Target: GCN5-related N-acetyltransferase from bacteria, possibly a single domain: MAINIIPLQKDSYQDIIQVWEASVRATHSFLSEADIQFYKPLILNQYLDQLSLFGILDHANKLAGFIGIEGVKIQMLFVHPDNFQQGVGRALCMYSVEELGICQVDVNEDNPGACLFYSKLGFKIAGRSPLDESGKPFPILHLAI

Starting minibinder: SRRRERRERLLEEYREFQEFAQEQIAWIREQAQEVQRSDEEEREKRRALRSLLRMLMDIRRFGSGFYEALIEALEEEE

Predicted structure:
């Protein structure tokens, strides 16, 4: 099956936030129910407008997954649980690299699995920050392809 | 099988990162609530909330698409 990636506009925002919610509930995410209810309206009303959004529709023309780009970074990458194991996340990630020219990701140094994943996609270590974005001592590796 | 073992290892690494992620998520929520309750102008509130939401999304193992793509990349071994 050919995977076709399309740009998403404001008329898709309700679908986007539903995919986000379903995804975070299904994936052993770090968000409690209270966190989900707190962040959901903020993401919908304050954050999606800042992103270039692209998605994949399933066979029923429902949103299967989406990617959100800000500048040179992937900021959101979510797949609806009904579409896991169908290559949706990989297709969206590779689209951002190959078609959108996104060549940078950040990972916590303490997560060697994430480092292995990006190395397999061709990313290399380009730098290191000893503090995370909040100023805490959780070093960040800056990966580039 | 090798595929099941790789998935289980990936899930365990995800859970090992969990404690760090939970502290960040809680801090971000606390800061966002403070912004919402503040006397700041609406434009400044929006800017602050957007910055905090970027931090939330920067928790790299947060999105299911990264998780799915990671599993598939590991499964390409042999």
């Amino acid at each position: 099956m050919a995977i076709n990636i399309i740009p998403l506009q404001k008329d898709s925002y309700q679908d986007i936030i539903q995919v986000w919610e379903a995804s975070v509930r299904a994936t052993h995410s770090f968000l409690s129910e209270a966190d989900i209810q707190f962040y959901k309206p903020l993401i919908l009303n304050q954050y999606l407008d800042q992103l270039s959004l692209f998605g994949i529709l399933d066979h029923a023309n429902k949103l299967a997954g989406f990617i959100g780009i800000e500048g040179v970074k992937i900021q959101m990458l979510f797949v609806h649980p009904d579409n896991f194991q169908q290559g949706v996340g990989r297709a969206l990630c590779m689209y951002s690299v190959e078609e959108l020219g996104i060549c940078q990701v950040d990972v916590n140094e303490d997560n060697p699995g994430a480092c292995l994943f990006y190395s397999k996609l061709g990313f290399k270590i380009a730098g290191r920050s000893p503090l995370d974005e909040s100023g805490k001592p959780f070093p960040i590796l800056h990966l580039a392809i | 099988s090798r595929r099941r073992e790789r998935r289980e290892r990936l899930l365990e690494e995800y859970r090992e990162f969990q404690e760090f992620a939970q502290e960040q998520i809680a801090w971000i929520r606390e800061q966002a609530q403070e912004v919402q309750r503040s006397d700041e102008e609406e434009r400044e509130k929006r800017r602050a909330l957007r910055s905090l939401l970027r931090m939330l999304m920067d928790i790299r193992r947060f999105g299911s698409g990264f998780y799915e793509a990671l599993i598939e990349a590991l499964e390409e071994e042999e």

All structures and binding effects described here are computed estimates that no experiment has tested.

## Round 1: I25L

What happens when I25L swaps isomers in the binder's first helix?

Prediction: The variant underperforms the template (the best design so far, here the starting one) in silico, and is dropped. Both side chains touch target F30, L31 and Y39, but binder Y14, F17 and L53 each lose a contact. Isoleucine's branching may seat the helix better.

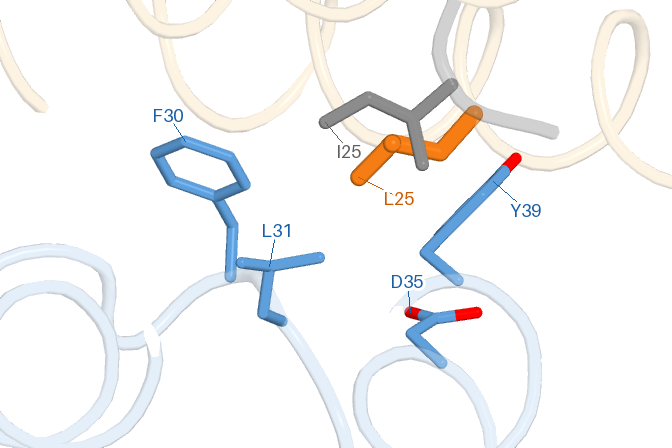
I25L beside target F30, L31 and Y39, with the old side chain gray, the new one orange and target residues blue. Throughout, dashed lines are the polar contacts of just the one model drawn; a bond that most other predictions lack is treated as absent in the text.

## Round 2: Q33E

Does a negative charge from Q33E, in the first helix, matter?

Prediction: The two designs perform about equally, so Q33 stays. Glutamate rests against target F38 as glutamine does, suggesting that this contact depends little on charge.

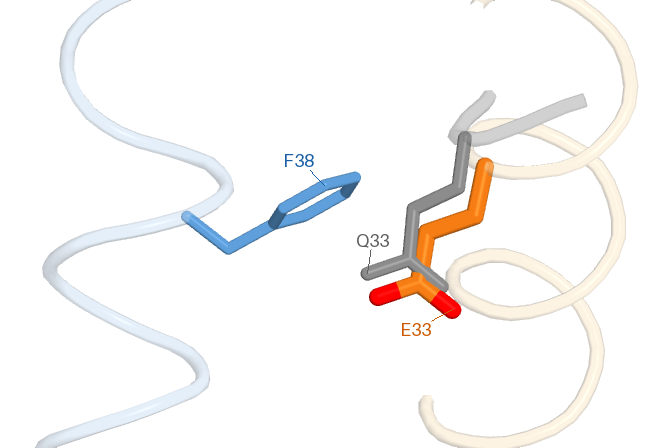
Q33E beside target F38.

## Round 3: R29V

How does the binder respond to R29V in its first helix?

Prediction: It underperforms by a wide margin in silico and is rejected. Binder R29 lies against target A34 and F38 and forms a salt bridge with D35. Valine has neither the reach nor the charge, which probably explains why no reliable binding mode emerges.

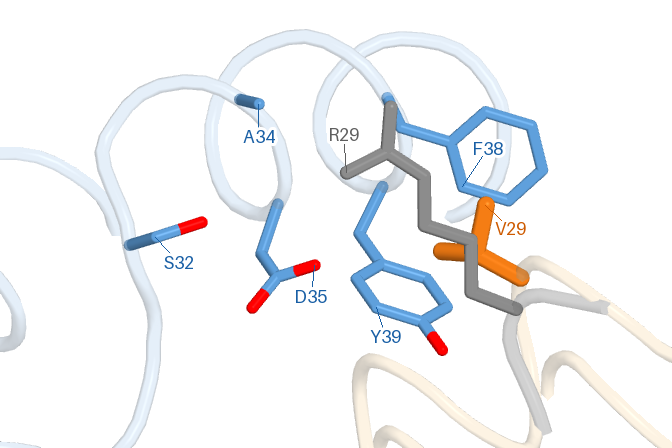
R29V overlaid on the template's pose, near target A34, D35, F38 and Y39.

## Round 4: L70R

What does L70R do in the binder's second helix?

Prediction: Performance is essentially unchanged, and L70 remains. Leucine touches target F117, whereas arginine finds no lasting partner. The binder shifts, bringing its F17 against target D110 and N111, which may offset the loss.

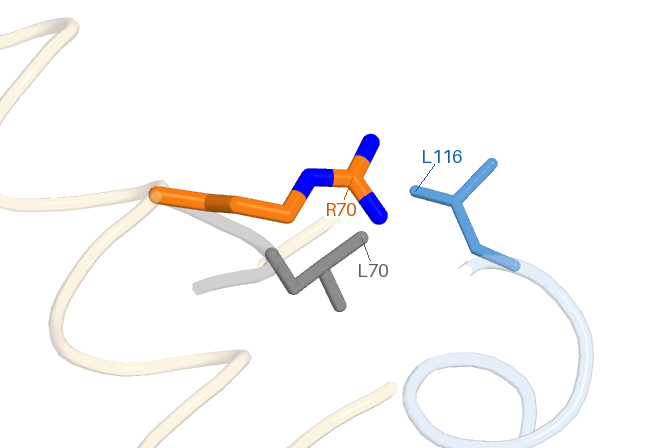
L70R near target L116, with the old binder overlaid on the new pose.

## Round 5: Q33L + R54P + L70E

What follows from Q33L + R54P + L70E, spread over both helices?

Prediction: The variant severely underperforms in silico and is discarded. It cannot be placed reliably on the target. Proline is the likeliest cause, though it is not isolated: it disrupts helices and removes binder R54's salt bridge to target E70, while positions 33 and 70 have tolerated other replacements.

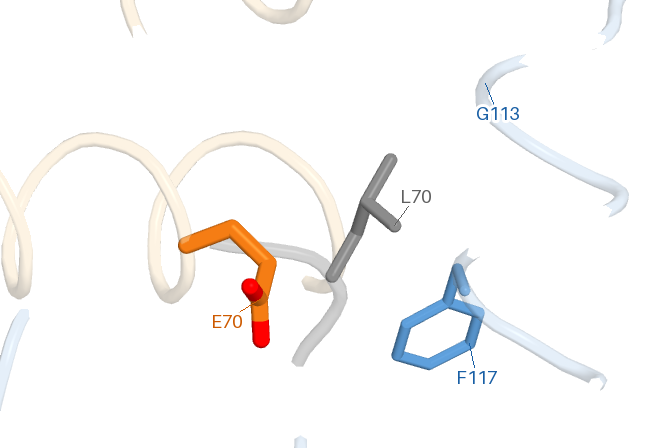
L70E overlaid on the template's pose, near target G113 and F117.

## Round 6: Y14F + I28V + A32L

How does the first helix take Y14F + I28V + A32L?

Prediction: This combination also falls far below the template and is set aside. Originally, binder Y14 meets target H28 and F30, I28 meets Y39, and A32 meets F38. The variant's placement is uncertain; altered side-chain sizes may spoil the fit, but no single replacement can be blamed.

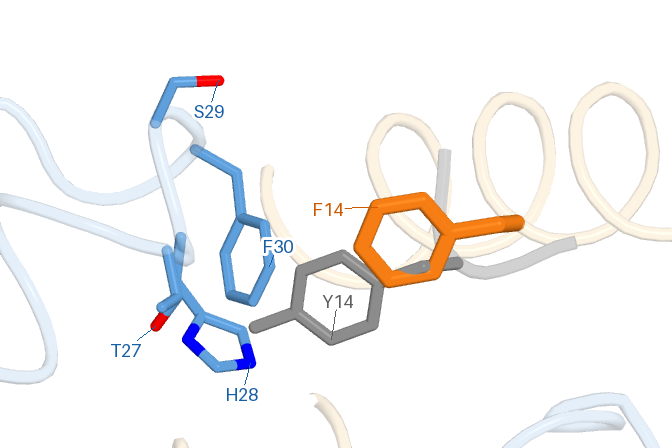
Y14F beside target T27, H28, S29 and F30.

## Round 7: R61A + F62D + E77M

What is the effect of R61A + F62D + E77M in the second helix?

Prediction: The variant outperforms the template in silico and replaces it. Binder A61 touches target F30, where arginine had no stable partner. D62 keeps F78 but gives up phenylalanine's contacts with W20, V24 and L31, and M77 loses the salt bridge to K120. Binder F17 gains target D110, N111 and P112. These trades do not clearly explain the gain, although removing bulk may let the helix settle better.

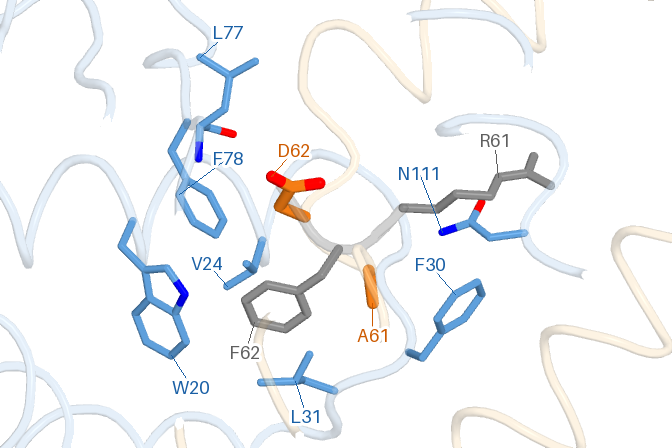
F62D and R61A among target W20, V24, F30, L31 and F78.

## Round 8: A21I + I28Y + R50L + L53F

How does A21I + I28Y + R50L + L53F fare across the two helices?

Prediction: It underperforms heavily in silico, with no dependable pose, and the template stands. Binder A21, I28 and L53 all grow where they face target F30, Y39, L42 and Y47, so crowding is plausible. R50L also removes the side chain that hydrogen-bonds to the backbone of target Q46.

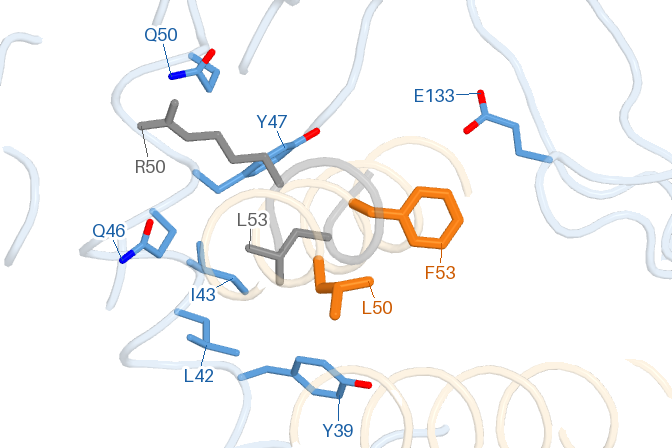
L53F and R50L overlaid on the template's pose, near target L42, Q46, Y47 and Q50.

## Round 9: D58Q

Does removing a second-helix charge with D58Q make a difference?

Prediction: The variant roughly matches the template, which is retained. Binder D58 hydrogen-bonds to target Q75 but sits near the like-charged E133. Glutamine only grazes D106, N108 and E133, so relief from repulsion may be cancelled by the lost bond.

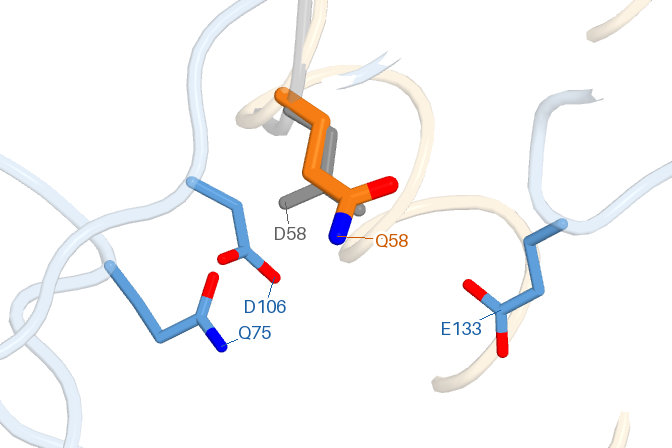
D58Q near target Q75, D106 and E133.

## Round 10: D58Q + S64Q + G65A + F66H

What about D58Q + S64Q + G65A + F66H, all in the second helix?

Prediction: Together they outperform the template in silico, and all are carried forward. Binder Q58 meets target D106, and Q64 trades serine's hydrogen bonds to S23 and V79 for contact with T27. A65 sits more firmly against F117, while H66 preserves phenylalanine's contacts from G113 to Y118. Alanine may both fill space and steady the helix, but the credit belongs to the set.

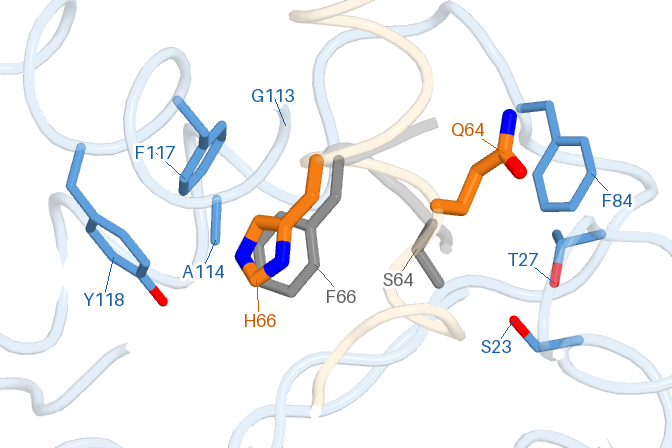
F66H and S64Q near target S23, T27, F84, G113 and F117.

## Round 11: F17S + R29F + A69W

Where does F17S + R29F + A69W leave the binder?

Prediction: It ends up far behind the template and is not kept. Binder S17 merely brushes target N111, whereas phenylalanine spanned F30, N108 and the D110–P112 stretch. F29 loses the salt bridge to D35, W69 extends to K120, and the pose moves. The lost charge pair echoes round 3, though the other replacements may contribute.

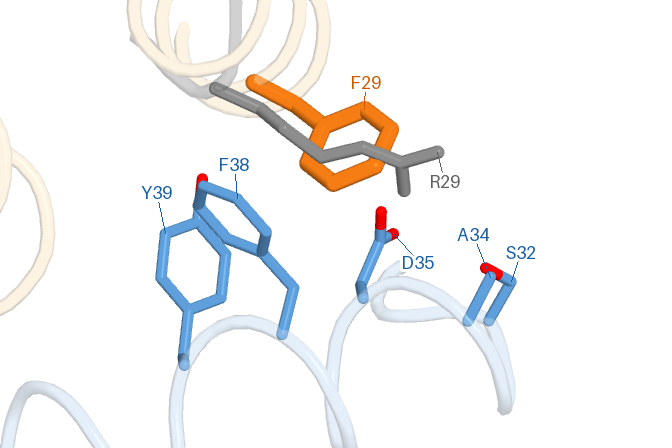
R29F beside target A34, D35, F38 and Y39.

## Round 12: R60L

What does R60L change in the middle of the second helix?

Prediction: Leucine outperforms arginine in silico, giving a new template. Binder R60 hydrogen-bonds to the backbone of target I74 and Q75. In a shifted pose, L60 instead nestles among W20, V24, H28 and F78, and binder M57 also reaches W20. This largely nonpolar pocket probably suits a compact hydrophobic side chain.

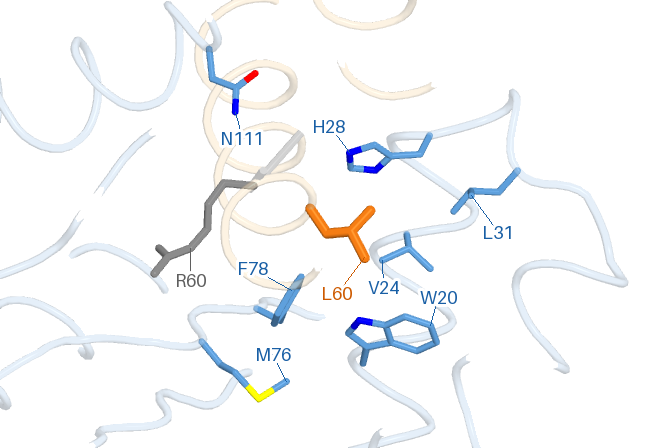
R60L among target W20, V24, H28 and F78.

## Round 13: Q33A + Q36F + Q64F + H66N

How does Q33A + Q36F + Q64F + H66N compare?

Prediction: It finishes about level, leaving the template in place. Binder A33 lets go of target F38, while F36 settles against F38 and L42. F64 exchanges the hydrogen bonds that Q64 makes in this pose, to S23 and V79, for contacts including L77, and N66 hydrogen-bonds to N111. Gains and losses appear to balance.

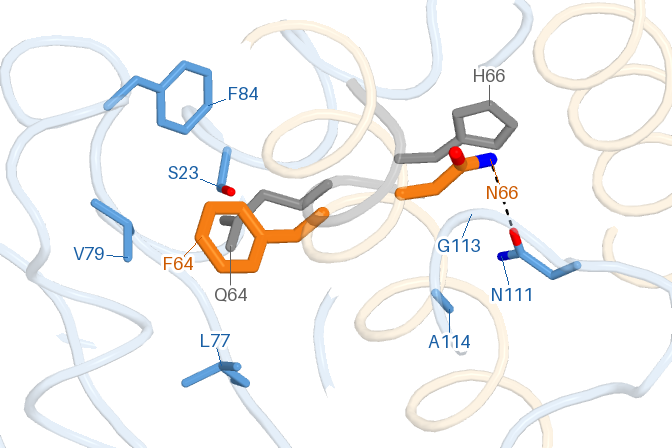
Q64F and H66N near target S23, L77, V79, F84 and N111.

## Round 14: A21L + L56M + D62G + Y67N

What results from A21L + L56M + D62G + Y67N?

Prediction: The variant underperforms greatly in silico and is abandoned. Binder L21 adds target H28 and M56 adds I43, but G62 loses V107 and A114, and N67 loses F84. Glycine may loosen the second helix, or leucine may crowd the F30 loop; the combination cannot separate these effects.

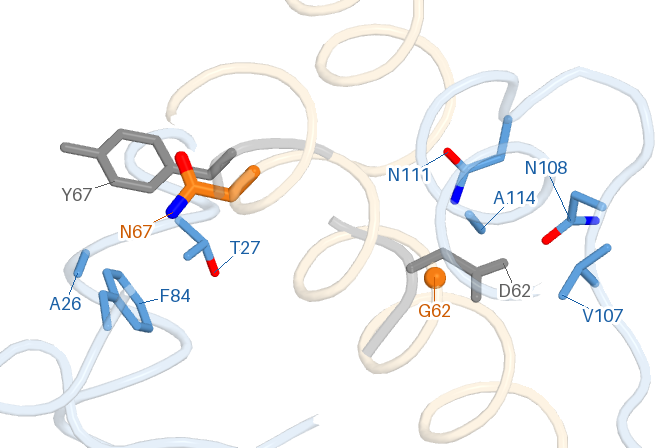
D62G and Y67N near target T27, F84, V107, N111 and A114.

## Round 15: F17W + F20P + I71H

How does the binder handle F17W + F20P + I71H?

Prediction: It underperforms in silico, so the template holds. Binder W17 adds target H28 and F30, and H71 hydrogen-bonds to Q85. P20, however, loses phenylalanine's contacts with N108, D110 and F138 and may distort the first helix, making it the leading suspect.

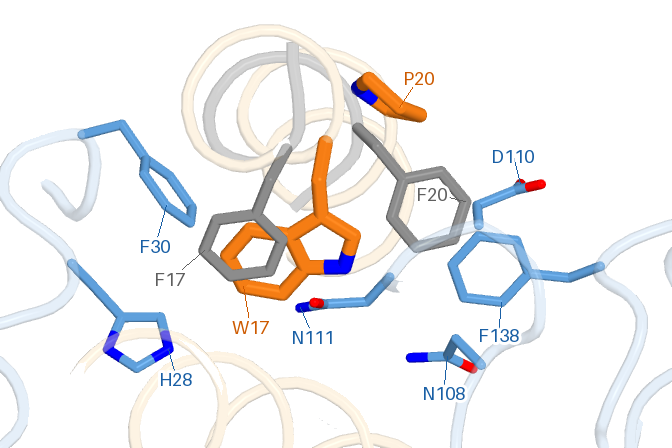
F17W and F20P near target H28, F30, N108, D110 and F138.

## Round 16: R50A

What happens when R50A shortens a second-helix side chain?

Prediction: Little changes, and R50 is retained. Alanine loses the hydrogen bond to the backbone of target Q46 and only skims Y47 and Q50. That bond seems dispensable, which points toward the enlarged residues as the trouble in round 8.

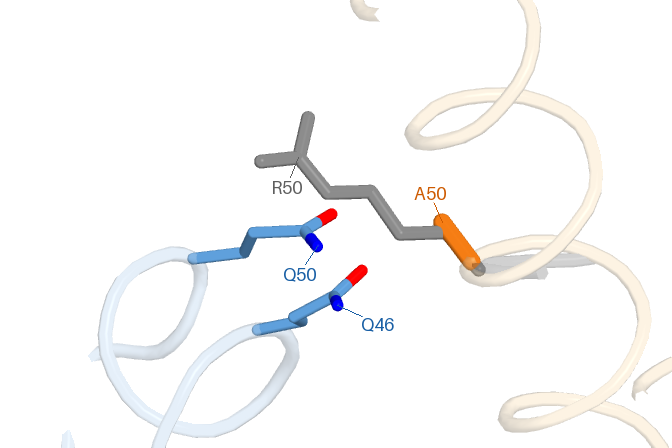
R50A near target Q46 and Q50.

## Round 17: F17W

What does F17W do alone?

Prediction: It performs on a par with the template and is not adopted. Tryptophan adds target N108 and D110 to the existing N111 contact, but binder F20 loses those same partners. The result suggests that F20P or I71H drives the decline in round 15.

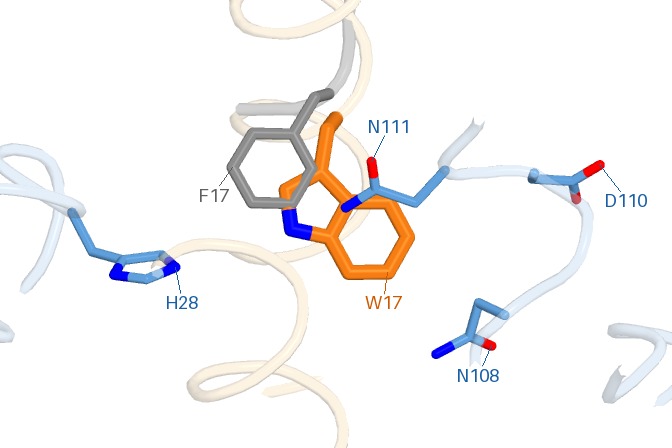
F17W beside target N108, D110 and N111.

## Round 18: R29V + R54H + Q64R

What comes of R29V + R54H + Q64R?

Prediction: The variant underperforms sharply in silico and is rejected. Binder V29 loses the salt bridge to target D35, H54 loses those to E70 and E133, and R64 loses the hydrogen bonds to S23 and V79. R29V alone is very costly in round 3, so it may account for much of this.

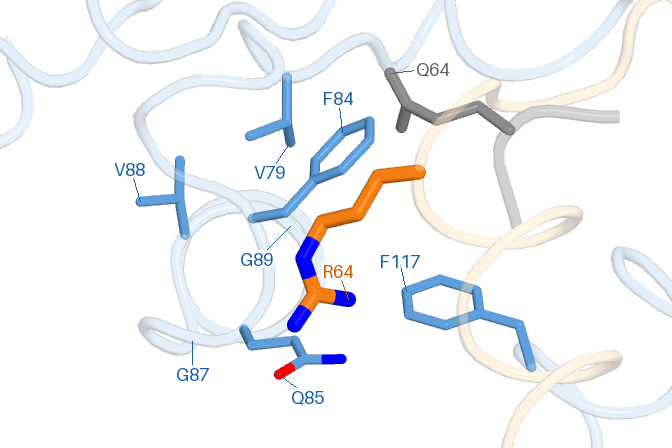
Q64R near target V79, F84 and Q85.

## Round 19: Q22K

Does a positive charge from Q22K, in the first helix, matter?

Prediction: There is no appreciable difference, and Q22 stays. Both residues touch target F30, probably through the hydrocarbon portion they share.

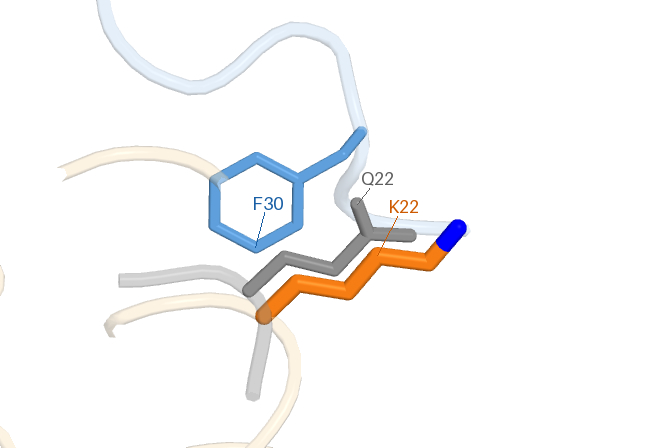
Q22K beside target F30.

## The design and its target

The best design is the round 12 template: SRRRERRERLLEEYREFQEFAQEQIAWIREQAQEVQRSDEEEREKRRALRSLLRMLMQILADGQAHYEALIEALEEME

It carries D58Q + R60L + R61A + F62D + S64Q + G65A + F66H + E77M, all in the second helix. It far outperforms the starting design in silico, and its interface is predicted with confidence.

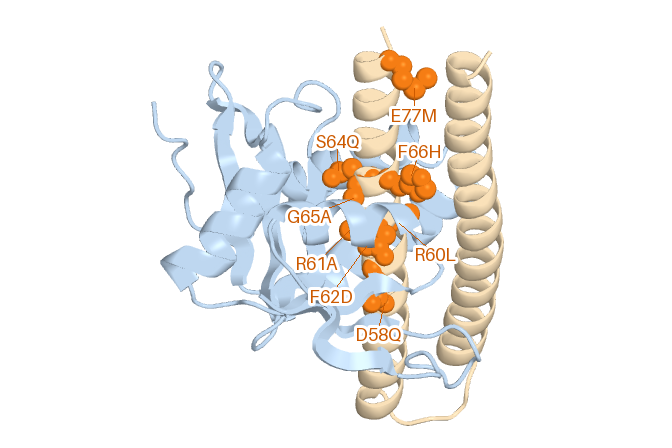
The final complex, with the target pale blue, the binder pale orange and the side chains that differ from the start as orange spheres.

On the binder's first helix, the predictions favor isoleucine at 25 against target F30, L31 and Y39, and arginine at 29 to pair with D35. With less certainty, they support aromatic residues at 17 and 20, facing the N108–N111 stretch and F138, and alanine at 21 beside F30.

On the second helix, the clearest predicted gain is leucine at 60, in the pocket of target W20, V24, H28 and F78, next to binder M57. Evidence from combined replacements favors small A61 and A65, polar D62 and Q64, Y67 against target F84, and R54 paired with target E70 and E133.

Binder positions 22, 33, 50 and 70 appear more forgiving. The predictions argue against losing R29, placing proline or glycine within the contacting helices, and enlarging several close-fitting side chains at once around target F30 and Y39.